Reading a nanobody interface on a YdhG-like protein

The surface this nanobody covers is made of two helical stretches, neighbouring loops and a little strand, and it mixes prolines and other nonpolar residues with acids and lysines. It belongs to a YdhG-like domain-containing protein from Eubacteriales.

Target sequence: MKSKYTLKTQPTDKDPMQVIDSIPDEKKQADAKTLLDIFEKTVGKPPVVWGEKFIGYGTCKYRCASGYSGEIYATGFSVTKRKITLHLYLDEPELQSYLKRLGKTTSGKSCVYINKLADIDTSVLAEMLGKAMSYASKLSDKDA

Starting nanobody: EVQLVESGGGLVQAGGSLRLSCVASGIISSFKWSAWYRQPPGNERDWVATISRSYIRYADSVKGRFTVSRDNAKNTLYLQMNSLEPEDTATYYCWDNKHRIWGQGTLVTVSS

Co-folded model of the target and the binder:
């Protein structure tokens, strides 16, 4: 390859269902299966496992002036024994505005963290996913 | 390099059946999972069905009418579509996760 810069987390050929089936907590595993279904219905793109356990959807292309370039997922989720992480672009104000309607969450810069899916309104999550995909598409177009 | 070619699309009356094929060519390693998606005219691409070595899933809208299968010896993914409805009109695409590629699509038109 002409460029060897590799993202810390890379896409893999792992089966997302095998990743989900490996989750030891039964309640978290059931939540992960439900999330896969919600993302499938909303995003219209296939899931790809990034790194060990992050299930990503779509791609964003980027190129830095420093010479770094690559692809990363547009949105996605991961489920561990401790928490569920949703990549939803919370640094975007329109997406931030959904948090009160979404439910019992904590958040970081771009991610929403929840303990269980029952703590949130999944119809609000589907709305957020639609907006997140639209925002990611705008970023990819500008980076071209 | 790996390429996917869908075939079997066409015009069919409501209530009819079609079988779509997706043939993988090039260097094929082990099968992991594949899927069918469809894009109705003027709409976004929708998930239809997924098949892996141990798991098959269907979208609610096609359960009981569509069957996904795979012939590993022929490197071919199939979608049997029965009891077709006008709402099934779309371009159908196959997806291969191993190589993260789409086929070019095959058009299915279901007339009322």
């Amino acid at each position: 390859m002409k460029s060897k810069y590799t993202l810390k987390t890379q896409p893999t050929d792992k089966d997302p269902m095998q990743v989900i089936d490996s989750i030891p907590d039964e309640k978290k595993q059931a939540d992960a299966k439900t999330l896969l279904d919600i993302f499938e219905k909303t995003v219209g793109k296939p899931p790809v496992v990034w790194g060990e356990k992050f299930i990503g959807y779509g791609t964003c292309k980027y190129r830095c002036a420093s010479g770094y370039s690559g692809e990363i997922y547009a949105t996605g989720f991961s489920v561990t024994k401790r928490k569920i992480t949703l990549h939803l672009y919370l640094d975007e104000p329109e997406l931030q505005s959904y948090l009160k309607r979404l439910g019992k969450t904590t958040s970081g810069k771009s991610c929403v963290y929840i303990n269980k899916l029952a703590d949130i309104d999944t119809s609000v999550l589907a709305e957020m996913l639609g907006k997140a995909m639209s925002y990611a598409s705008k970023l990819s177009d500008k980076d071209a | 390099e790996v390429q996917l070619v869908e075939s079997g699309g066409g015009l069919v009356q409501a209530g009819g059946s079609l079988r779509l094929s997706c043939v993988a060519s090039g260097i094929i390693s082990s099968f992991k999972w594949s899927a069918w998606y469809r894009q109705p005219p003027g709409n976004e691409r929708d998930w239809v069905a997924t098949i892996s070595r141990s798991y098959i899933r269907y979208a609610d809208s096609v359960k009981g009418r569509f069957t996904v299968s795979r012939d590993n010896a022929k490197n071919t993914l199939y979608l049997q579509m029965n009891s077709l409805e006008p709402e099934d009109t779309a371009t159908y695409y196959c997806w291969d996760n191993k190589h993260r590629i789409w086929g070019q699509g095959t058009l299915v038109t279901v007339s009322s």

All structures and binding outcomes here come from computation, not measurement. Residues are numbered sequentially along each chain, not by an antibody scheme. Each round makes one replacement in the binder and is compared with the best design so far.

Q: The binder's Tyr55, in CDR2, rests against the target's Met17. Is phenylalanine in place of Tyr55 tolerated without loss of affinity?

A: No, predicted affinity falls, and the binder finds no dependable position on the target. Only a hydroxyl is removed, so a polar tip may matter here, though the methionine contact does not explain why.

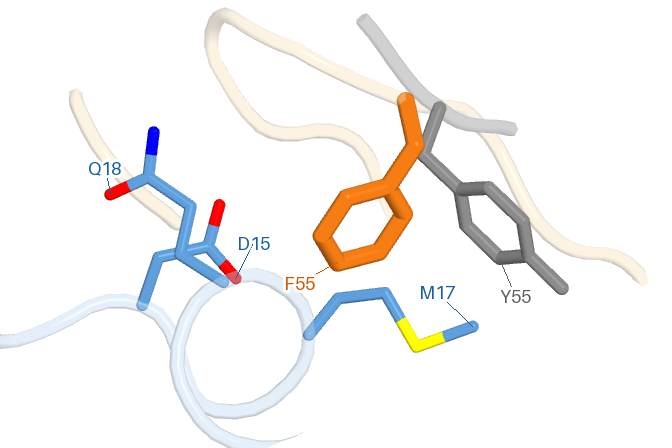
Phenylalanine (orange) in place of Tyr55 (gray), with the target's Asp15, Met17 and Gln18 (blue). These views use one predicted model apiece and draw its polar contacts as dashes; some don't hold up in repeat predictions, and the text doesn't count them.

Q: Trp95, in CDR3, lies against the target's Pro46. Is phenylalanine in place of Trp95 likely to make the binder stickier?

A: No, it is predicted to be less sticky. Phenylalanine still meets Pro46, but the binder's Asp60 loses its salt bridge to the target's Lys41. The smaller ring may seat the binder differently.

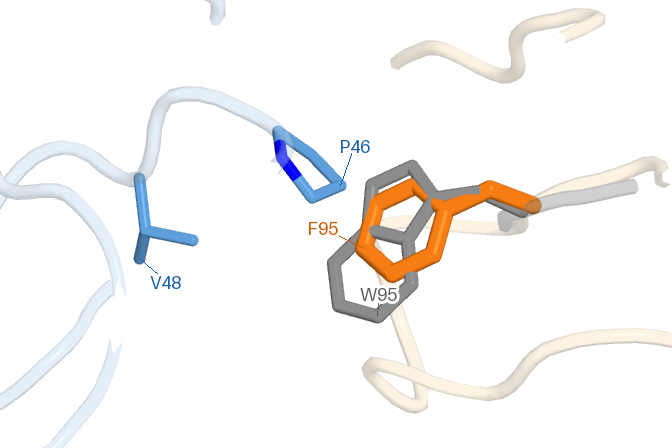
Phenylalanine in place of Trp95, with the target's Pro46 and Val48.

Q: Return to Tyr55 and its contact with the target's Met17. With arginine in place of Tyr55, how well does the nanobody bind?

A: About as well as before, by prediction, so the starting design stays. Arginine keeps the Met17 contact and pairs with the target's Asp21, but also approaches the target's Lys33. Attraction and repulsion may cancel.

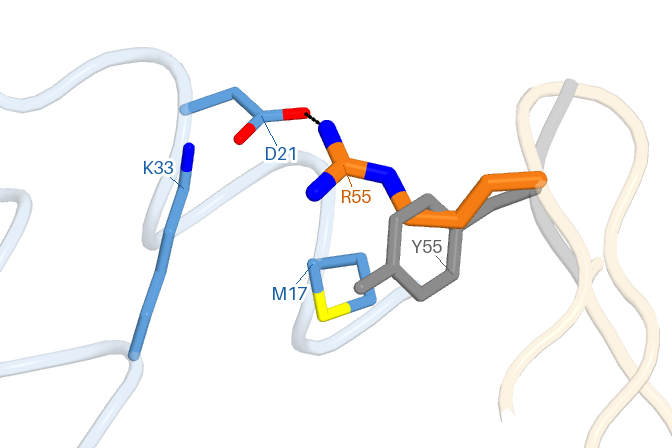
Arginine in place of Tyr55, with the target's Met17, Asp21 and Lys33.

Q: Arg100, in CDR3, lies along the target's Pro11 and Val48. Is tyrosine in place of Arg100 an upgrade?

A: No, a predicted downgrade, with the placement of the binder uncertain. Arginine's flexible stem can follow a nonpolar surface in a way that a rigid ring perhaps cannot.

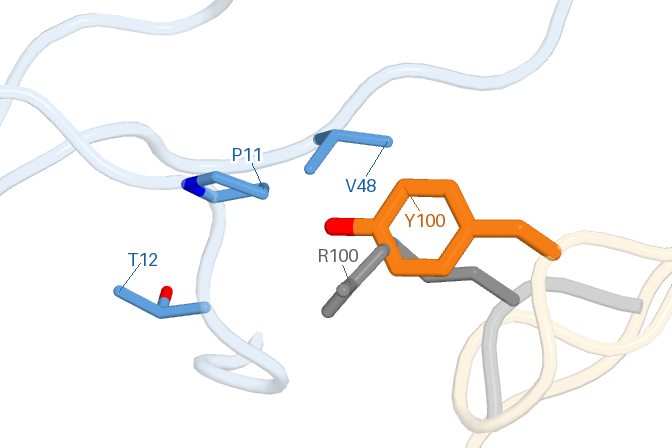
Tyrosine in place of Arg100, with the target's Pro11, Thr12 and Val48.

Q: Asn97, in CDR3, only brushes the target's Asp13, Lys14, Pro47 and Val48. Is aspartate in place of Asn97 beneficial, detrimental or neutral?

A: Strongly detrimental in the prediction, and no convincing complex emerges. The shape hardly changes, but a hydrogen-bond donor gives way to a negative charge near the target's Asp13. Either could be the trouble.

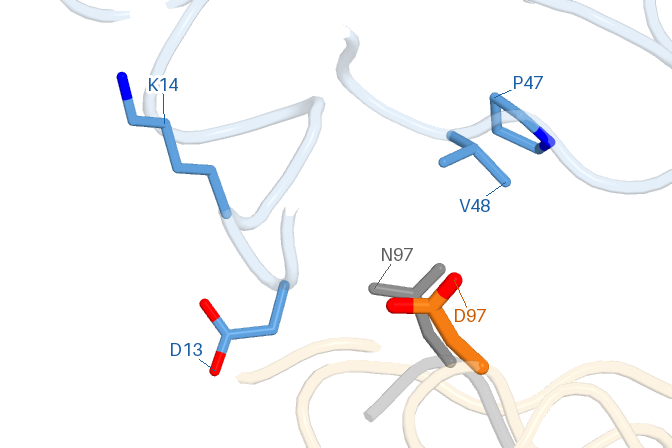
Aspartate in place of Asn97, with the target's Asp13, Lys14, Pro47 and Val48.

Q: Next door, the binder's Lys98 makes glancing contact with the target's Asp13. Should arginine in place of Lys98 be avoided?

A: Not necessarily; it is computed to be neutral, and lysine stays. Arginine forms a salt bridge with Asp13, and the binder's Tyr55 gains contact with the target's Asp15. The bridge may add little because a positive charge was already close by.

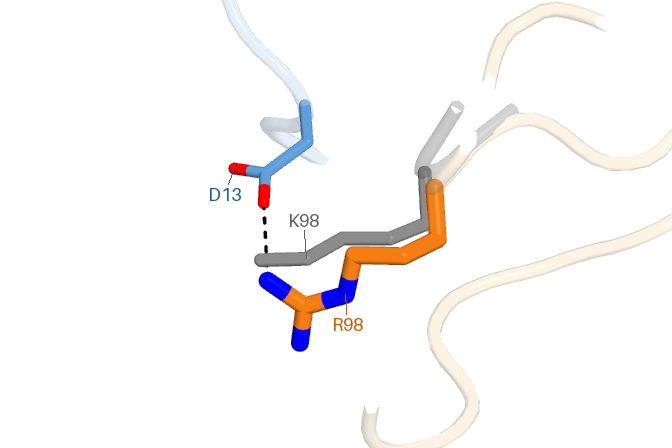
Arginine in place of Lys98, with the target's Asp13.

Q: Trp33, in CDR1, covers the target's Asp15, Pro16 and Pro47. Does affinity hold up with tyrosine in place of Trp33?

A: Yes, predicted affinity even improves, and this becomes the best design so far. Tyrosine keeps both prolines, trades Asp15 for Met17 and hydrogen-bonds to the target's Glu40. The binder's Thr50 also bonds to Glu40, while its Trp47 and Tyr55 reach the target's Lys41 and Lys33, respectively. A slimmer ring plausibly lets the surfaces settle closer.

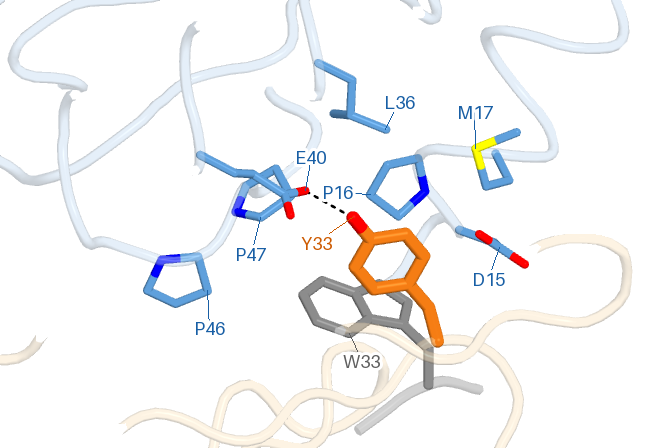
Tyrosine in place of Trp33, with target residues including Pro16, Met17, Glu40 and Pro47.

Q: The new Tyr33 touches the target's Pro16, Met17, Pro47 and Glu40. Would lysine in place of Tyr33 make the binder stickier?

A: No, it is predicted to be far less sticky, with no reliable binding arrangement. Lysine might seem a partner for Glu40, but it probably covers the prolines poorly and brings a charge into a largely nonpolar spot.

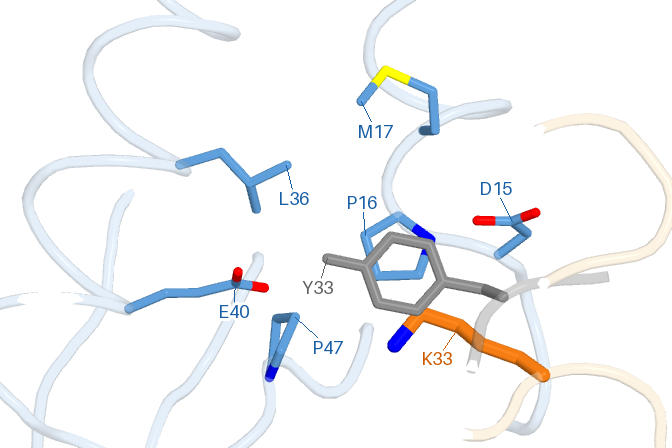
Lysine in place of Tyr33, with target residues including Pro16, Met17, Glu40 and Pro47.

Q: Ser52, in CDR2, sits against the target's Met17. How well does the nanobody bind with aspartate in place of Ser52?

A: Better than before, the prediction says, and aspartate joins Tyr33 in the best design so far. It keeps the Met17 contact, while the binder's Tyr55 moves from the target's Lys33 to Leu36. It also lies near the like charge of the target's Asp15, so the contacts do not readily explain the gain.

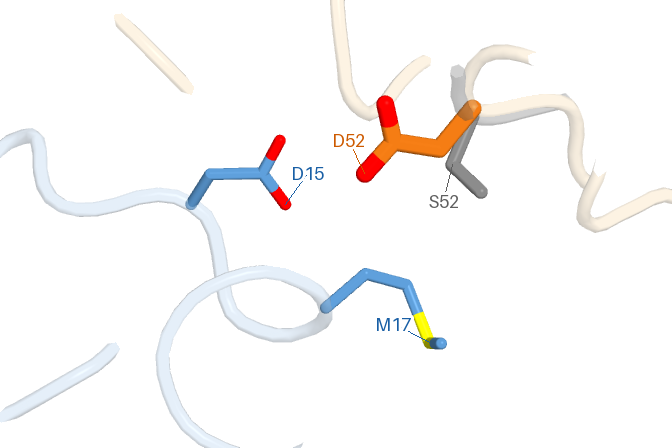
Aspartate in place of Ser52, with the target's Asp15 and Met17.

Q: Tyr55 now touches the target's Met17 and Leu36 and hydrogen-bonds to its Asp37. In this setting, is arginine in place of Tyr55 an upgrade?

A: Yes, a predicted upgrade, and it is carried forward. This time arginine forms a salt bridge with Asp37. The binder's Arg53 gains contact with the target's Met17 and Gln18, and its Arg57 pairs with the target's Glu40. The binder's Tyr33 loses its bond to Glu40, and its Asp52 no longer crowds the target's Asp15. The same replacement was neutral earlier, so the intervening changes probably let arginine reach a better partner.

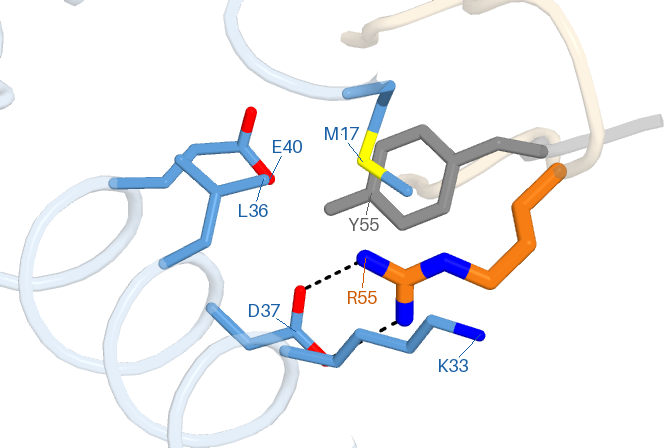
Arginine in place of Tyr55, with target residues including Met17, Leu36, Asp37 and Glu40.

Q: Arg57, in CDR2, forms salt bridges with the target's Asp37 and Glu40. Which label fits glutamine in place of Arg57: beneficial, detrimental or neutral?

A: Detrimental, by a wide predicted margin. Glutamine merely grazes those acids. Elsewhere the binder's Tyr33 regains its bond to Glu40 but leaves the target's Met17, and the binder's Arg53 and Asp52 both approach the target's Asp15. Polarity without charge seems insufficient here.

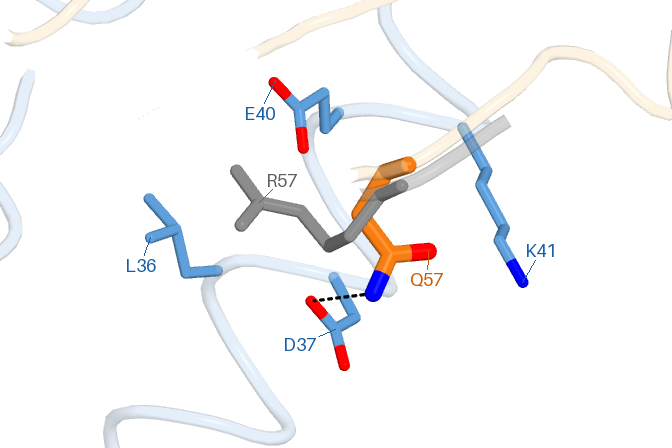
Glutamine in place of Arg57, with the target's Leu36, Asp37, Glu40 and Lys41.

Q: The binder's Arg55 pairs with the target's Asp37. Should alanine in place of Arg55 be avoided?

A: Yes, predicted binding drops sharply. Alanine has no lasting contact with the target, and the binder's Arg53 and Arg100 release the target's Gln18 and Thr12, respectively. Tyr33 of the binder bonds to the target's Glu40 again, but that apparently cannot make up for the lost reach and charge.

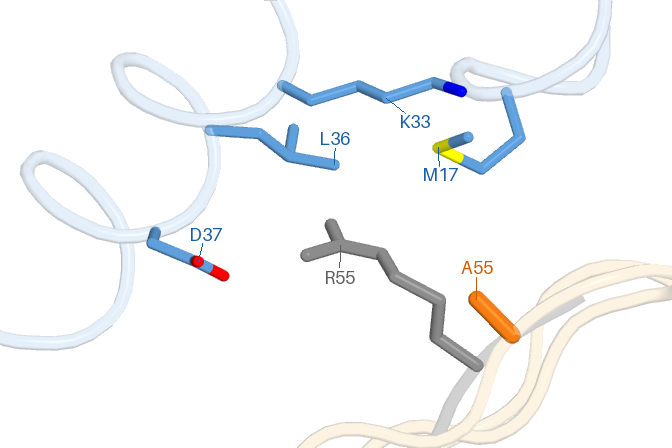
Alanine in place of Arg55, with the target's Met17, Lys33, Leu36 and Asp37.

Q: Back to Arg57, which bridges the target's Asp37 and Glu40. Is leucine in place of Arg57 tolerated without loss of affinity?

A: No, much of the predicted affinity is lost. Leucine leans on Asp37 but offers it no countercharge. The binder's Tyr33 shifts from the target's Pro16 and Met17 toward Glu40, and its Tyr37 loses a hydrogen bond to the backbone of the target's Lys45. Removing the salt bridges seems to unsettle the wider interface.

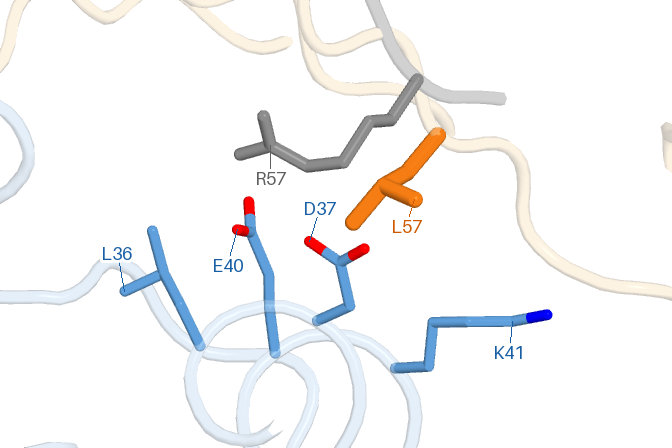
Leucine in place of Arg57, with the target's Leu36, Asp37, Glu40 and Lys41.

Q: Lys32, in CDR1, began in a salt bridge with the target's Asp13 and now just skims its Asp15. Is valine in place of Lys32 likely to make the binder stickier?

A: No, predicted binding is about unchanged, and lysine stays. Valine skims Asp15 too, which suggests that this position now contributes little.

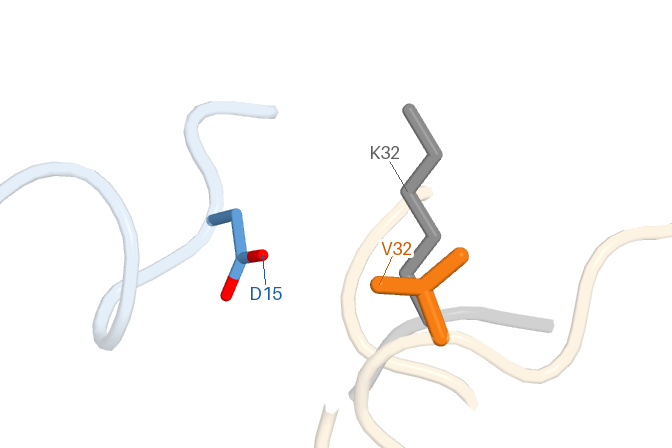
Valine in place of Lys32, with the target's Asp15.

Q: Arg57 is still paired with the target's Asp37 and Glu40. With tyrosine in place of Arg57, how well does the nanobody bind?

A: Far less well, by prediction, and the model cannot place it with confidence. Tyrosine has length and can donate a hydrogen bond, but like glutamine and leucine it lacks the positive charge these acids seem to require.

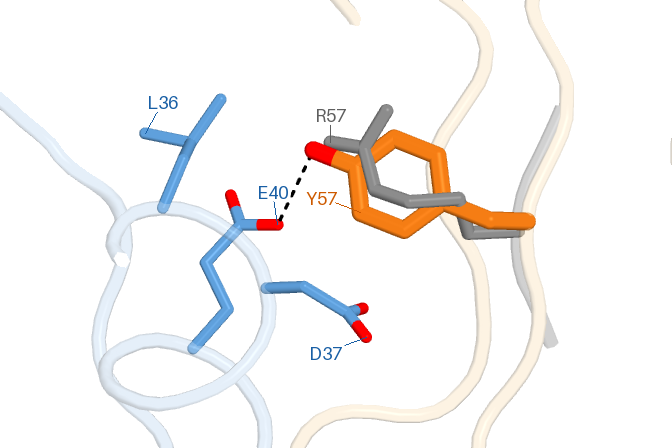
Tyrosine in place of Arg57, with the target's Leu36, Asp37 and Glu40.

Q: Tyr33 lies across the target's Pro16, Met17 and Pro47. Is threonine in place of Tyr33 an upgrade?

A: No, a large predicted downgrade. Threonine hydrogen-bonds to the target's Asp15 but gives up the nonpolar contacts, and the binder's Arg53 leaves the target's Met17 and Gln18. Taken with the lysine result, this suggests that the ring matters more than a hydroxyl.

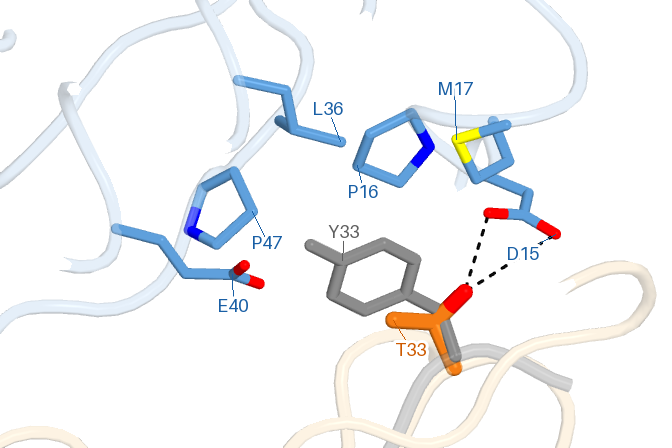
Threonine in place of Tyr33, with target residues including Asp15, Pro16, Met17 and Pro47.

Q: The binder's Asp52 adjoins the target's Met17. Would you call leucine in place of Asp52 beneficial, detrimental or neutral?

A: It is computed to be severely detrimental, yielding no trustworthy arrangement of the two proteins. Leucine looks a natural neighbour for methionine, but serine and aspartate both fare better, so this spot may need something small and polar.

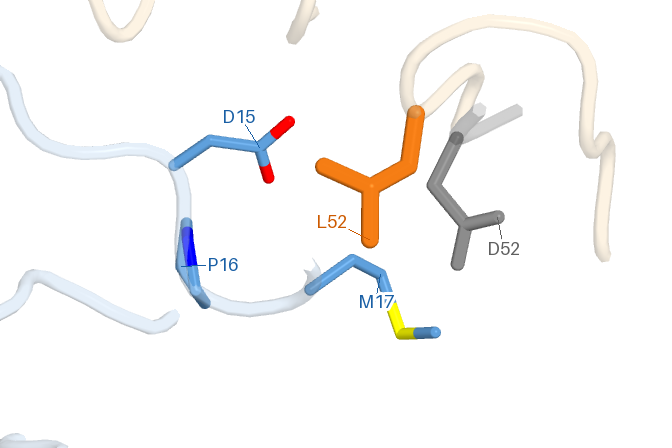
Leucine in place of Asp52, with the target's Asp15, Pro16 and Met17.

Q: Arg55 holds its salt bridge to the target's Asp37. Should threonine in place of Arg55 be avoided?

A: Yes, predicted binding falls steeply. Threonine makes no consistent contact with the target. Among other shifts, the binder's Thr50 and Arg100 lose hydrogen bonds to the target's Glu40 and the backbone of its Thr12, respectively. Like alanine, threonine is probably too short to reach across.

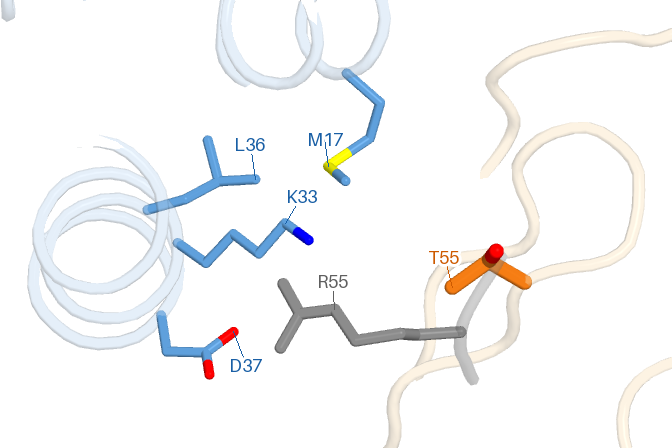
Threonine in place of Arg55, with the target's Met17, Lys33, Leu36 and Asp37.

The best design overall carries tyrosine in place of Trp33, aspartate in place of Ser52 and arginine in place of Tyr55. It is predicted to bind far better than the starting nanobody, with a confidently modelled interface.

Final nanobody: EVQLVESGGGLVQAGGSLRLSCVASGIISSFKYSAWYRQPPGNERDWVATIDRSRIRYADSVKGRFTVSRDNAKNTLYLQMNSLEPEDTATYYCWDNKHRIWGQGTLVTVSS

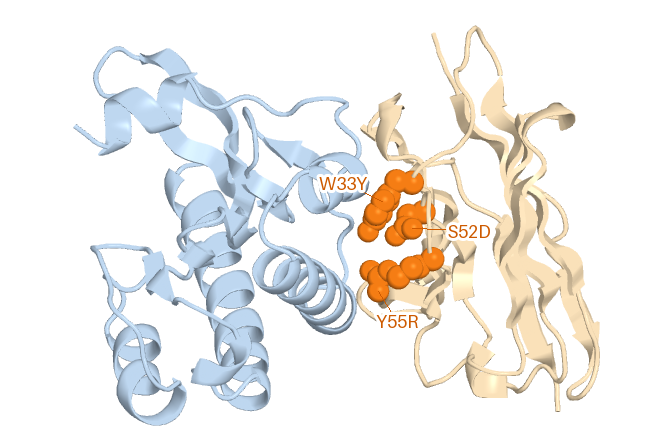
The whole final complex, with the target pale blue, the binder pale orange and the side chains that differ from the start as orange spheres.

So what does this target want? The predictions favor long, positive side chains facing its helical acids: the binder's Arg55 against Asp37, and its Arg57 against Asp37 and Glu40. Arginine at 55 pays off only once Tyr33 and Asp52 are present. The binder's Arg53 also pairs with the target's Asp21, though no round tests it.

Over the target's prolines, the predictions favor aromatic rings. Tyrosine does best at binder position 33, covering Pro16, Met17 and Pro47, and tryptophan beats phenylalanine at 95, beside Pro46 and Val48. The untested framework residues Tyr37 and Trp102 also meet the target's Pro46. Binder position 52 prefers a small polar residue, with aspartate ahead of serine. In CDR3, Asn97 and Arg100 are worth keeping, and they end up hydrogen-bonded to the target's backbone at Pro47 and Thr12, respectively.

In the binder, the predictions weigh against uncharged residues at 57, short ones or phenylalanine at 55, lysine or threonine at 33, leucine at 52, aspartate at 97 and tyrosine at 100. Positions 32 and 98 accept the replacements tried with little predicted change.